# Reading a Nanobody Interface, Swap by Swap

The target is a DUF1805 domain-containing protein from a Bdellovibrionales bacterium: MTLNGYEKMRLDLAMPLLIIRGKRGFVSNPYMNASVCSRKTKEACAIVAGEIHSHHEMIEAKVIEVSDTARALGVRVGMTGGEALARFK

The binder starts as this nanobody: QVQLQESGGGLVQAGGSLRLSCAASGTIDGVLLMGWYRQAPGKQREWVAGIVLDEDIEYADFVKGRFTISRDNAKNTVFLQMNSLKPEDTAVYYCNRYDLGVRSSDVPWGKGTQVTVSS

Modelled complex:
């Protein structure tokens, strides 16, 4: 998919649904919340702030929610999407 | 670890062209984002164009086909070909790169290269 094993996804809803998926977890805009990842799937996920329209914005955006598994990988609120993705490599 | 050097700016008349270069040095494990920003006097720095996840190119809406980003991986260099320049494009142009494993607070901004477009 990409050079570093990341996969990006876009679905053009009224606001685009944006995901960048790494091997160990993914970053998403707020169409979902981290509690679903923690309770239902136990996946590592980080939710980024704001109305974003592109994947470059997601990489630069601020993480506002972190699932339990993502926290165990070292992801913290206040990181950028890119910093979270480094933990999901 | 990575150092960035912008070049290629200058004074040009409206309708003219410039080619900006961004040379990088240092070890690269992976690039999440590599691209160009600009900052006009009194304005905030804004995205112009970039390569996302080492694959896809994203342009700001104001580019409207006038600029083209490209790269030479052998020389670790990214270019911005700027055509049909307008006075509104006058700004300091910066390249930046978000490498895998680098903290965002450690991502360096270069000095930039001045682009001035006269009418």
């Amino acid at each position: 998919m990409t050079l570093n094993g990341y996969e990006k996804m876009r679905l053009d809803l009224a606001m685009p649904l944006l995901i960048i998926r790494g091997k160990r977890g993914f970053v998403s805009n707020p169409y979902m919340n981290a509690s679903v990842c923690s309770r239902k799937t136990k996946e590592a996920c980080a939710i980024v702030a704001g109305e974003i329209h592109s994947h470059h914005e997601m990489i630069e955006a601020k993480v506002i929610e972190v699932s339990d598994t993502a926290r165990a990988l070292g992801v913290r609120v206040g990181m950028t999407g890119g910093e979270a993705l480094a933990r999901f490599k | 670890q990575v150092q960035l050097q912008e070049s290629g700016g200058g004074l040009v008349q409206a309708g003219g062209s410039l080619r900006l270069s961004c040379a990088a040095s240092g070890t690269i494990d992976g690039v999440l984002l590599m691209g160009w920003y600009r900052q006009a006097p009194g304005k905030q720095r804004e995205w112009v164009a970039g390569i996302v996840l080492d694959e896809d190119i994203e342009y700001a809406d104001f580019v409207k086909g006038r600029f083209t980003i490209s790269r030479d991986n052998a020389k670790n260099t990214v270019f911005l070909q700027m055509n049909s320049l307008k006075p509104e494009d006058t700004a300091v142009y910066y390249c930046n790169r978000y490498d895998l494993g680098v903290r965002s607070s450690d991502v360096p901004w270069g000095k930039g290269t001045q682009v001035t477009v006269s009418s």

The site spans the target's N-terminal loop, strand residues Lys8 and Ile20, a helical patch from His55 to Glu60, and the stretch from Thr80 to Lys89. Numbering runs sequentially along each chain, without an antibody scheme. Every swap is made in the binder, on the best design so far, called the incumbent. All structures and outcomes here are computed, not measured.

## CDR3 and the target's helices

With asparagine in place of Glu55 and valine in place of Tyr98, how well does the nanobody bind? It is predicted to bind about as well as before, so the starting design stays. Tyr98 rests against target Ile59 and Gly82 and hydrogen-bonds to Thr80; valine keeps only Ile59. In CDR2, position 55 loses its faint touch on target Met1 and Thr2. The tyrosine's extra contacts appear dispensable.

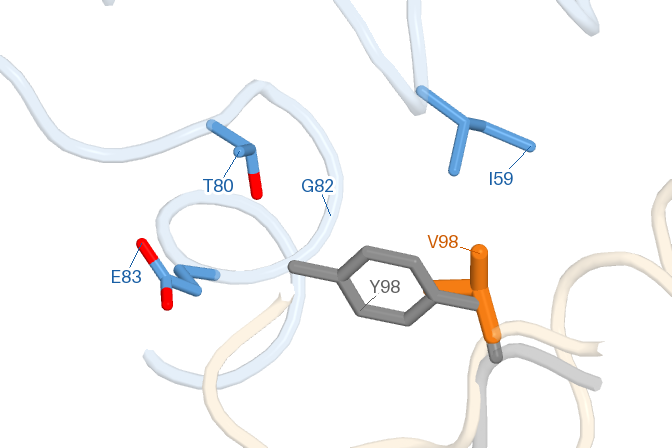
Valine (new side chain, orange) replaces Tyr98 (old, gray) near target Ile59, Thr80 and Gly82 (blue). Throughout, dashed lines are the polar contacts of just the one model drawn; only those that persist from model to model count as bonds in the text.

Is aspartate in place of Leu100 a predicted improvement? No, it is roughly equal and is not kept. Leucine's packing against target Tyr6, Ala86 and Lys89 gives way to a salt bridge with Lys89, while binder Leu32 and Leu53 lose target Ile59 and Thr2, respectively. The charge pair may just offset the lost packing.

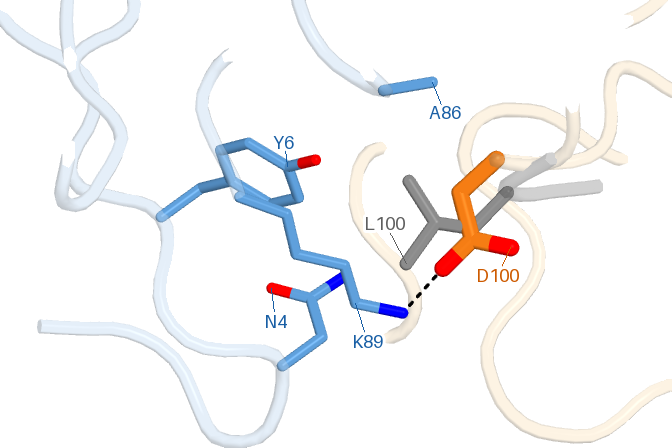
Aspartate replaces Leu100 near target Tyr6, Ala86 and Lys89.

What verdict would you give arginine in place of Tyr98 and proline in place of Arg103? Favorable: predicted binding rises, and this becomes the incumbent. Arg98 trades the tyrosine's contacts for a salt bridge with target Glu60. Position 103 grazes target Glu83 either way, and binder Leu32 leaves target Tyr6. The bridge is a plausible cause, though proline may also help by stiffening CDR3.

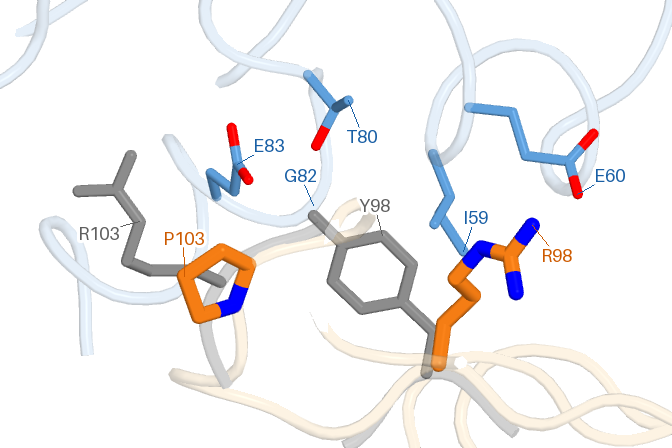
Arginine replaces Tyr98 and proline replaces Arg103, with target Glu60 and Glu83.

## CDR2, the strands and the N-terminal loop

What affinity change is expected from tyrosine in place of Thr27, methionine in place of Leu53 and glutamate in place of Leu100? A decrease, so the incumbent stands. Position 53 keeps target Lys8 but exchanges Ile20 for Tyr6 and Ile59. Glu100 gains a hydrogen bond to target Tyr6 and a salt bridge to Lys89, losing Leu3 and Ala86. Position 27 has no lasting contact either way. Losing either leucine's hydrophobic contacts could be responsible.

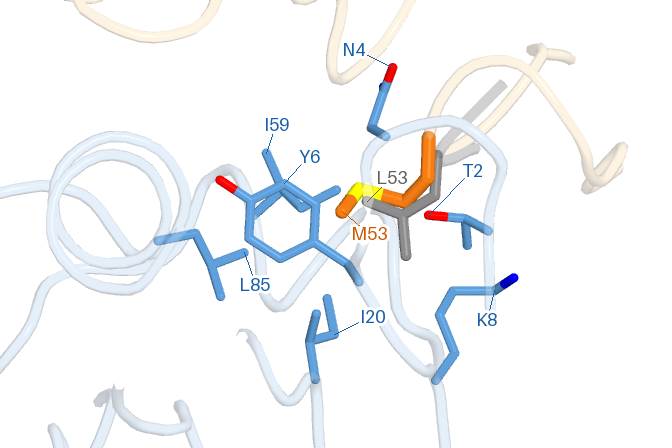
Methionine replaces Leu53 among target Tyr6, Lys8, Ile20 and Ile59.

What do isoleucine in place of Val31, glutamate in place of Asp54 and threonine in place of Ser104 do to the complex? They are predicted to strengthen it, and all carry forward. Glu54 lies against target Leu3, which the shorter aspartate by now only brushes. Position 31 loses its slight touch on that leucine, position 104 keeps its backbone hydrogen bond to target Glu83, and binder Arg98 adds packing against target Glu60. Longer reach at 54 may help, but is not tested alone.

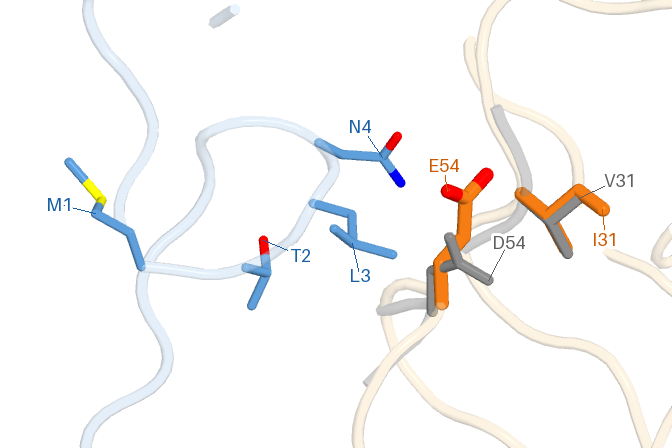
Glutamate replaces Asp54 and isoleucine replaces Val31, with target Met1 through Asn4.

After tyrosine in place of Asp29 and asparagine in place of Asp56, how well does the nanobody bind? Far less well, by prediction, and neither is kept. The incumbent's Asp29 and Asp56 form salt bridges with target Lys89 and Lys8, respectively. Tyr29 finds no steady partner, while Asn56 stays against Lys8 with a hydrogen bond. The lost charge pairs probably outweigh new contacts from binder Leu32 and Glu54 to target Tyr6 and Asn4.

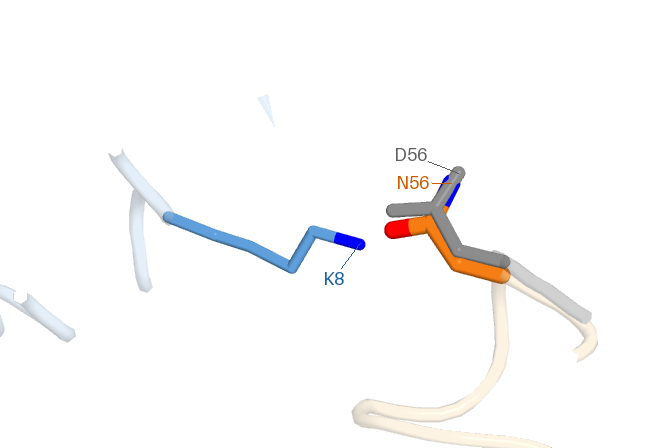
Asparagine replaces Asp56 beside target Lys8.

## Around target His56, Ile59 and Glu60

Do methionine in place of Leu32, glutamate in place of Asn96 and histidine in place of Arg98 improve on the incumbent? No, they are a large predicted step backward and are dropped. In the incumbent, Leu32 covers target Ile59 and Gly82, while Asn96 skims target Glu60 and Arg98 pairs with it. The variant cannot be placed reliably, so its contacts are unknown. Adding an acid and removing a positive charge near Glu60 may create repulsion.

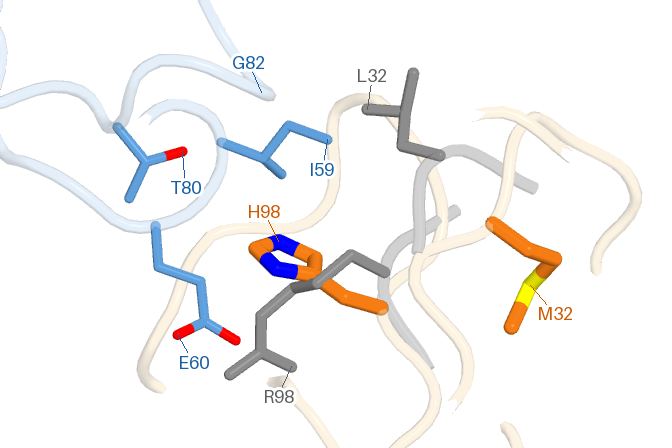
Methionine replaces Leu32 and histidine replaces Arg98, with target Ile59, Glu60 and Gly82.

How would you judge leucine in place of Val52 and asparagine in place of Thr104? Very unfavorably: predicted binding falls sharply, and the incumbent stays. Position 52 extends from target His56 to His55 and Ile59 as well. Asn104 keeps the backbone bond and adds packing against target Thr80 and Glu83. Binder Tyr37 gains packing against target Glu60 as binder Leu33 loses it. These contacts, mostly gains, do not explain the fall.

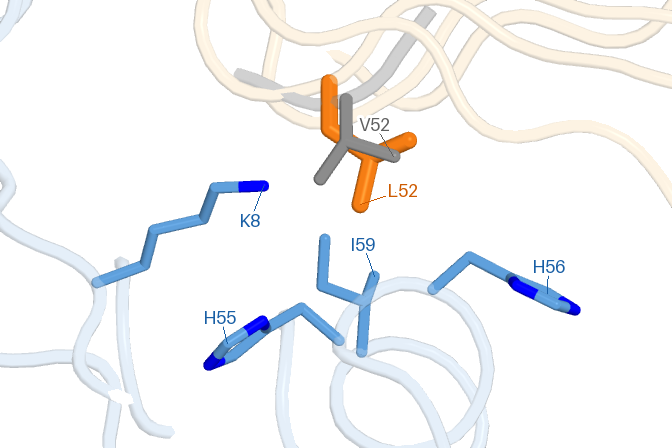
Leucine replaces Val52 near target His55, His56 and Ile59.

How should affinity move with valine in place of Leu32, glycine in place of Glu58 and tryptophan in place of Arg98? A large decrease is predicted, and nothing is kept. No trustworthy bound arrangement emerges. Glycine cannot reproduce Glu58's hydrogen bonds to target His56, tryptophan cannot form a salt bridge with target Glu60, and valine has less reach toward target Ile59 and Gly82. Any of these could matter.

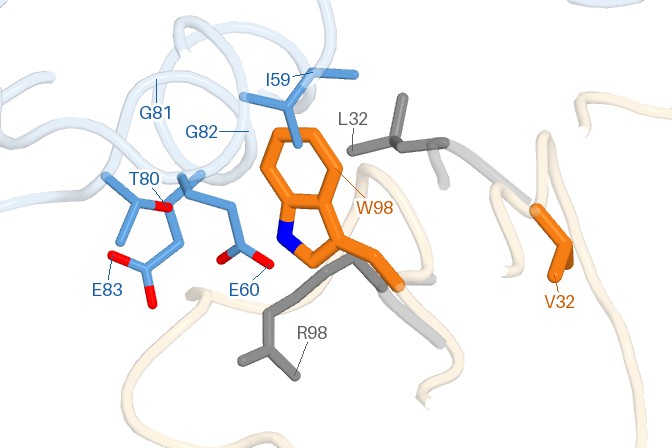
Tryptophan replaces Arg98 and valine replaces Leu32, laid onto the earlier design's pose near target Ile59, Glu60 and Gly82.

What happens to the complex with valine in place of Leu32 and leucine in place of Glu58? It is predicted to weaken greatly, so the incumbent remains. Again the binder finds no dependable placement, even with its Arg98 intact. Leucine's side chain cannot hydrogen-bond to target His56, which suggests that the glutamate matters. But both trials at 58 also carry Val32, so the causes cannot be separated.

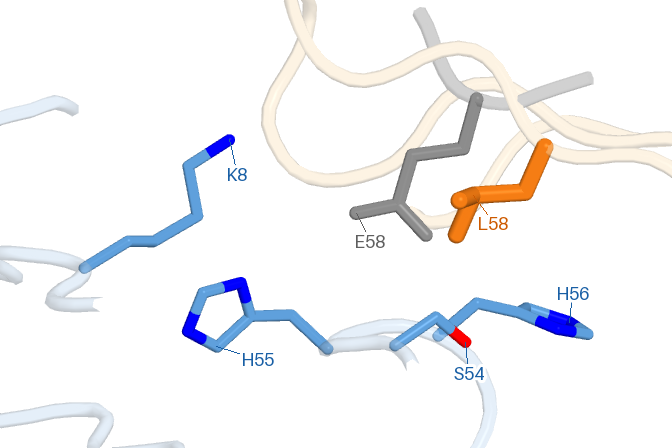
Leucine replaces Glu58 near target Ser54, His55 and His56.

How well does the nanobody bind with leucine in place of Gly30, phenylalanine in place of Leu33 and histidine in place of Thr104? Much less well in the model, and all are discarded. Position 30 newly reaches target Asn4 and Tyr6, and His104 adds target Glu60 and Thr80 to its backbone bond. But where Leu33 spans target His56, Ile59 and Glu60, phenylalanine holds only His56. Binder Tyr37 also loses its hydrogen bond to Glu60, and binder Glu54 leaves target Leu3. Added bulk may disturb the central fit.

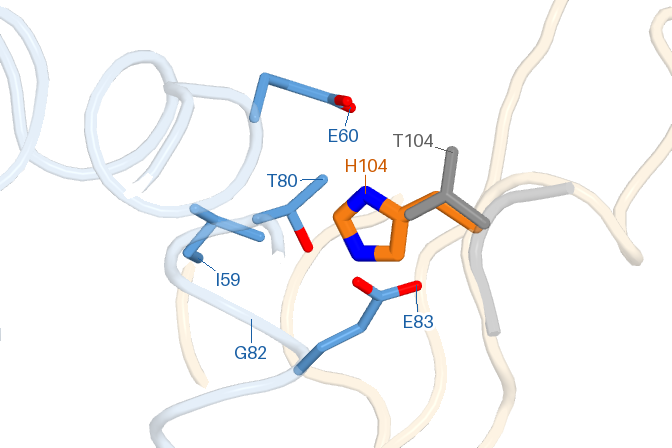
Histidine replaces Thr104 near target Glu60, Thr80 and Glu83.

Is isoleucine in place of Asn96 predicted to beat the incumbent? Yes, and it takes over. Asparagine hardly reaches target Glu60, whereas isoleucine settles against it; binder Arg98 gives up its packing there but retains the salt bridge. This lone swap earns the credit, perhaps because a nonpolar side chain suits the carbon stem of the glutamate.

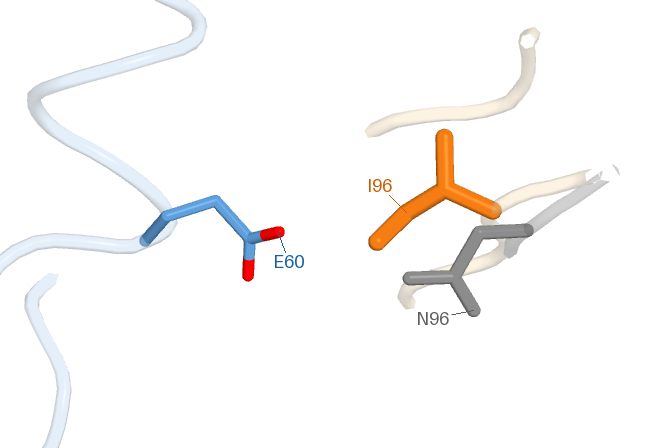
Isoleucine replaces Asn96 beside target Glu60.

## From the N-terminal edge across the site

What is your verdict on phenylalanine in place of Ile31 and aspartate in place of Glu54? Unfavorable: computed binding goes down, and neither stays. Position 31 merely brushes target Leu3 with either side chain. Glu54 sits against that leucine, but aspartate only grazes it and target Met1 and Thr2. Although binder Glu58 gains a salt bridge to target Lys8, the result again suggests that length matters at 54, with the caveat that 31 changes too.

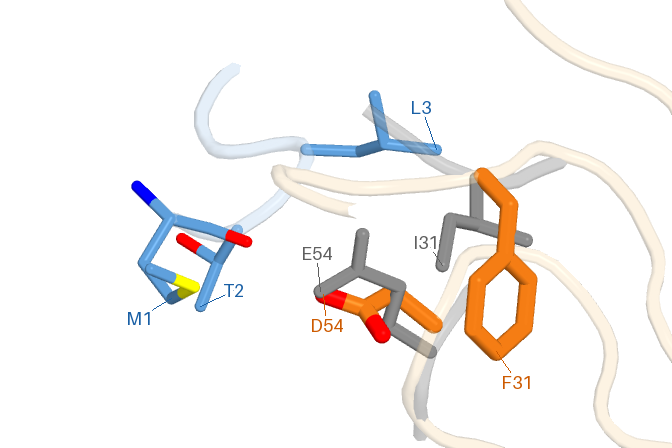
Aspartate replaces Glu54 and phenylalanine replaces Ile31, with target Met1, Thr2 and Leu3.

What change in affinity do you expect from isoleucine in place of both Leu53 and Thr104? A steep decrease is computed, and the incumbent holds. Like methionine earlier, Ile53 leaves target Ile20 for Ile59, though it adds a backbone hydrogen bond to target Lys8. Ile104 meets target Thr80 and keeps the backbone bond to Glu83, but lacks threonine's hydroxyl bond to it. Either loss might outweigh new contacts from binder Val52 and Glu54.

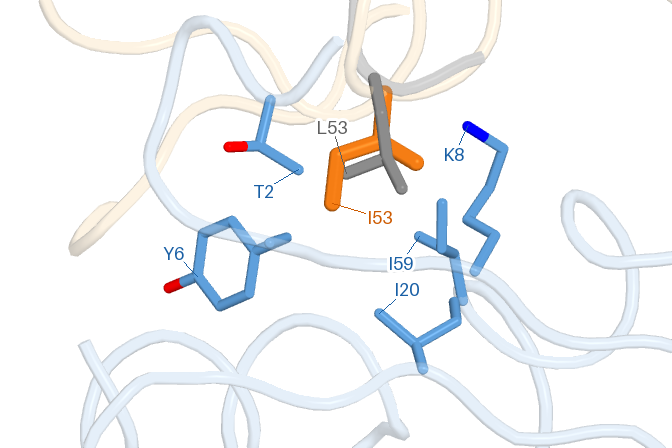
Isoleucine replaces Leu53 among target Tyr6, Lys8, Ile20 and Ile59.

What do glutamate in place of both Leu33 and Ile96, and glycine in place of Ser105, do to the complex? They weaken it severely in the prediction and are set aside. The variant's position on the target is uncertain. Two nonpolar side chains that lay against target Glu60 now share its charge, making repulsion plausible. Ser105 only skims target Glu83, though glycine could loosen CDR3.

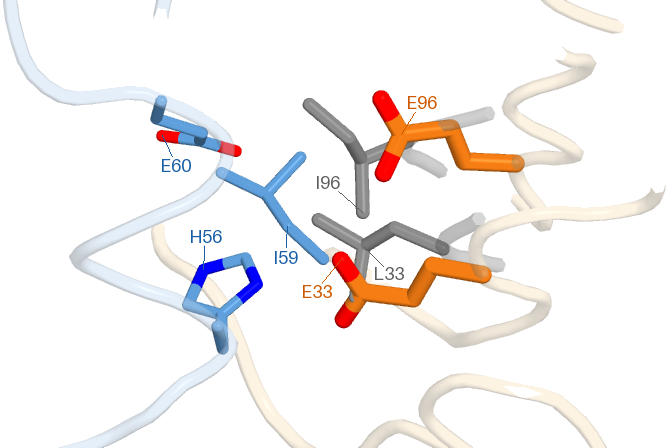
Glutamates replace Leu33 and Ile96, with target His56, Ile59 and Glu60.

With glutamine in place of Glu54 and serine in place of Glu55, how well does the nanobody bind? Better than before, by prediction, and both are kept. Gln54 preserves the packing against target Leu3, while Ser55 nestles against target Met1 and Thr2, which glutamate scarcely reached. Binder Leu53 gains a backbone-to-backbone hydrogen bond with target Leu3, and binder Glu58 bonds to the backbone of target His55. Less charge and bulk may let CDR2 sit closer.

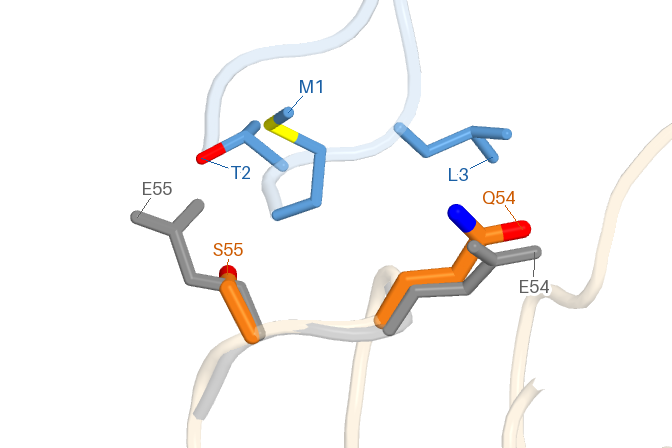
Glutamine replaces Glu54 and serine replaces Glu55 near target Met1, Thr2 and Leu3.

## The whole interface

The best design has a confidently modelled interface and is predicted to bind far better than the start. It carries the new residues Ile31, Gln54, Ser55, Ile96, Arg98, Pro103 and Thr104: QVQLQESGGGLVQAGGSLRLSCAASGTIDGILLMGWYRQAPGKQREWVAGIVLQSDIEYADFVKGRFTISRDNAKNTVFLQMNSLKPEDTAVYYCIRRDLGVPTSDVPWGKGTQVTVSS

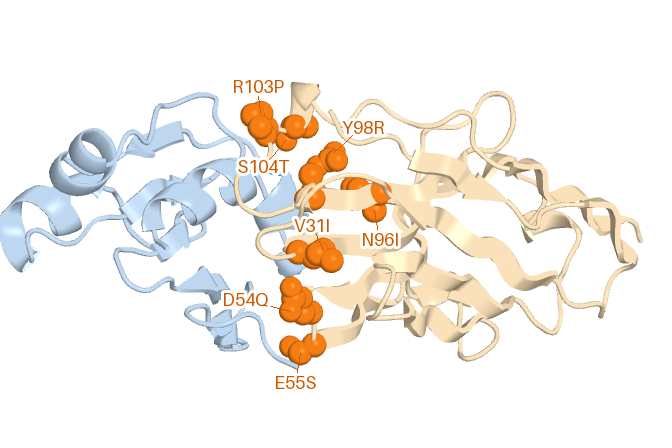
The final complex shows the target in pale blue, the binder in pale orange and the side chains changed from the start as orange spheres.

So what does this target want? Around its His56, Ile59 and Glu60, the predictions favor nonpolar packing from binder Leu32, Leu33, Trp47, Val52 and Ile96, hydrogen bonds from Tyr37 and Glu58, and a positive charge at 98.

Toward the edges, they favor acids at binder positions 29 and 56 facing the target's lysines, leucine at 53 reaching target Ile20, a long polar side chain at 54 beside a small neutral one at 55, and threonine at 104 facing target Glu83. Binder position 100 accepts leucine or aspartate.

They disfavor acids at binder positions 33 and 96, neutralizing 29 and 56 together, replacing Leu32, Leu53 or Glu58, and extra bulk at 33, 52 or 104. Each of those warnings comes from combined swaps, so none is pinned on a single residue.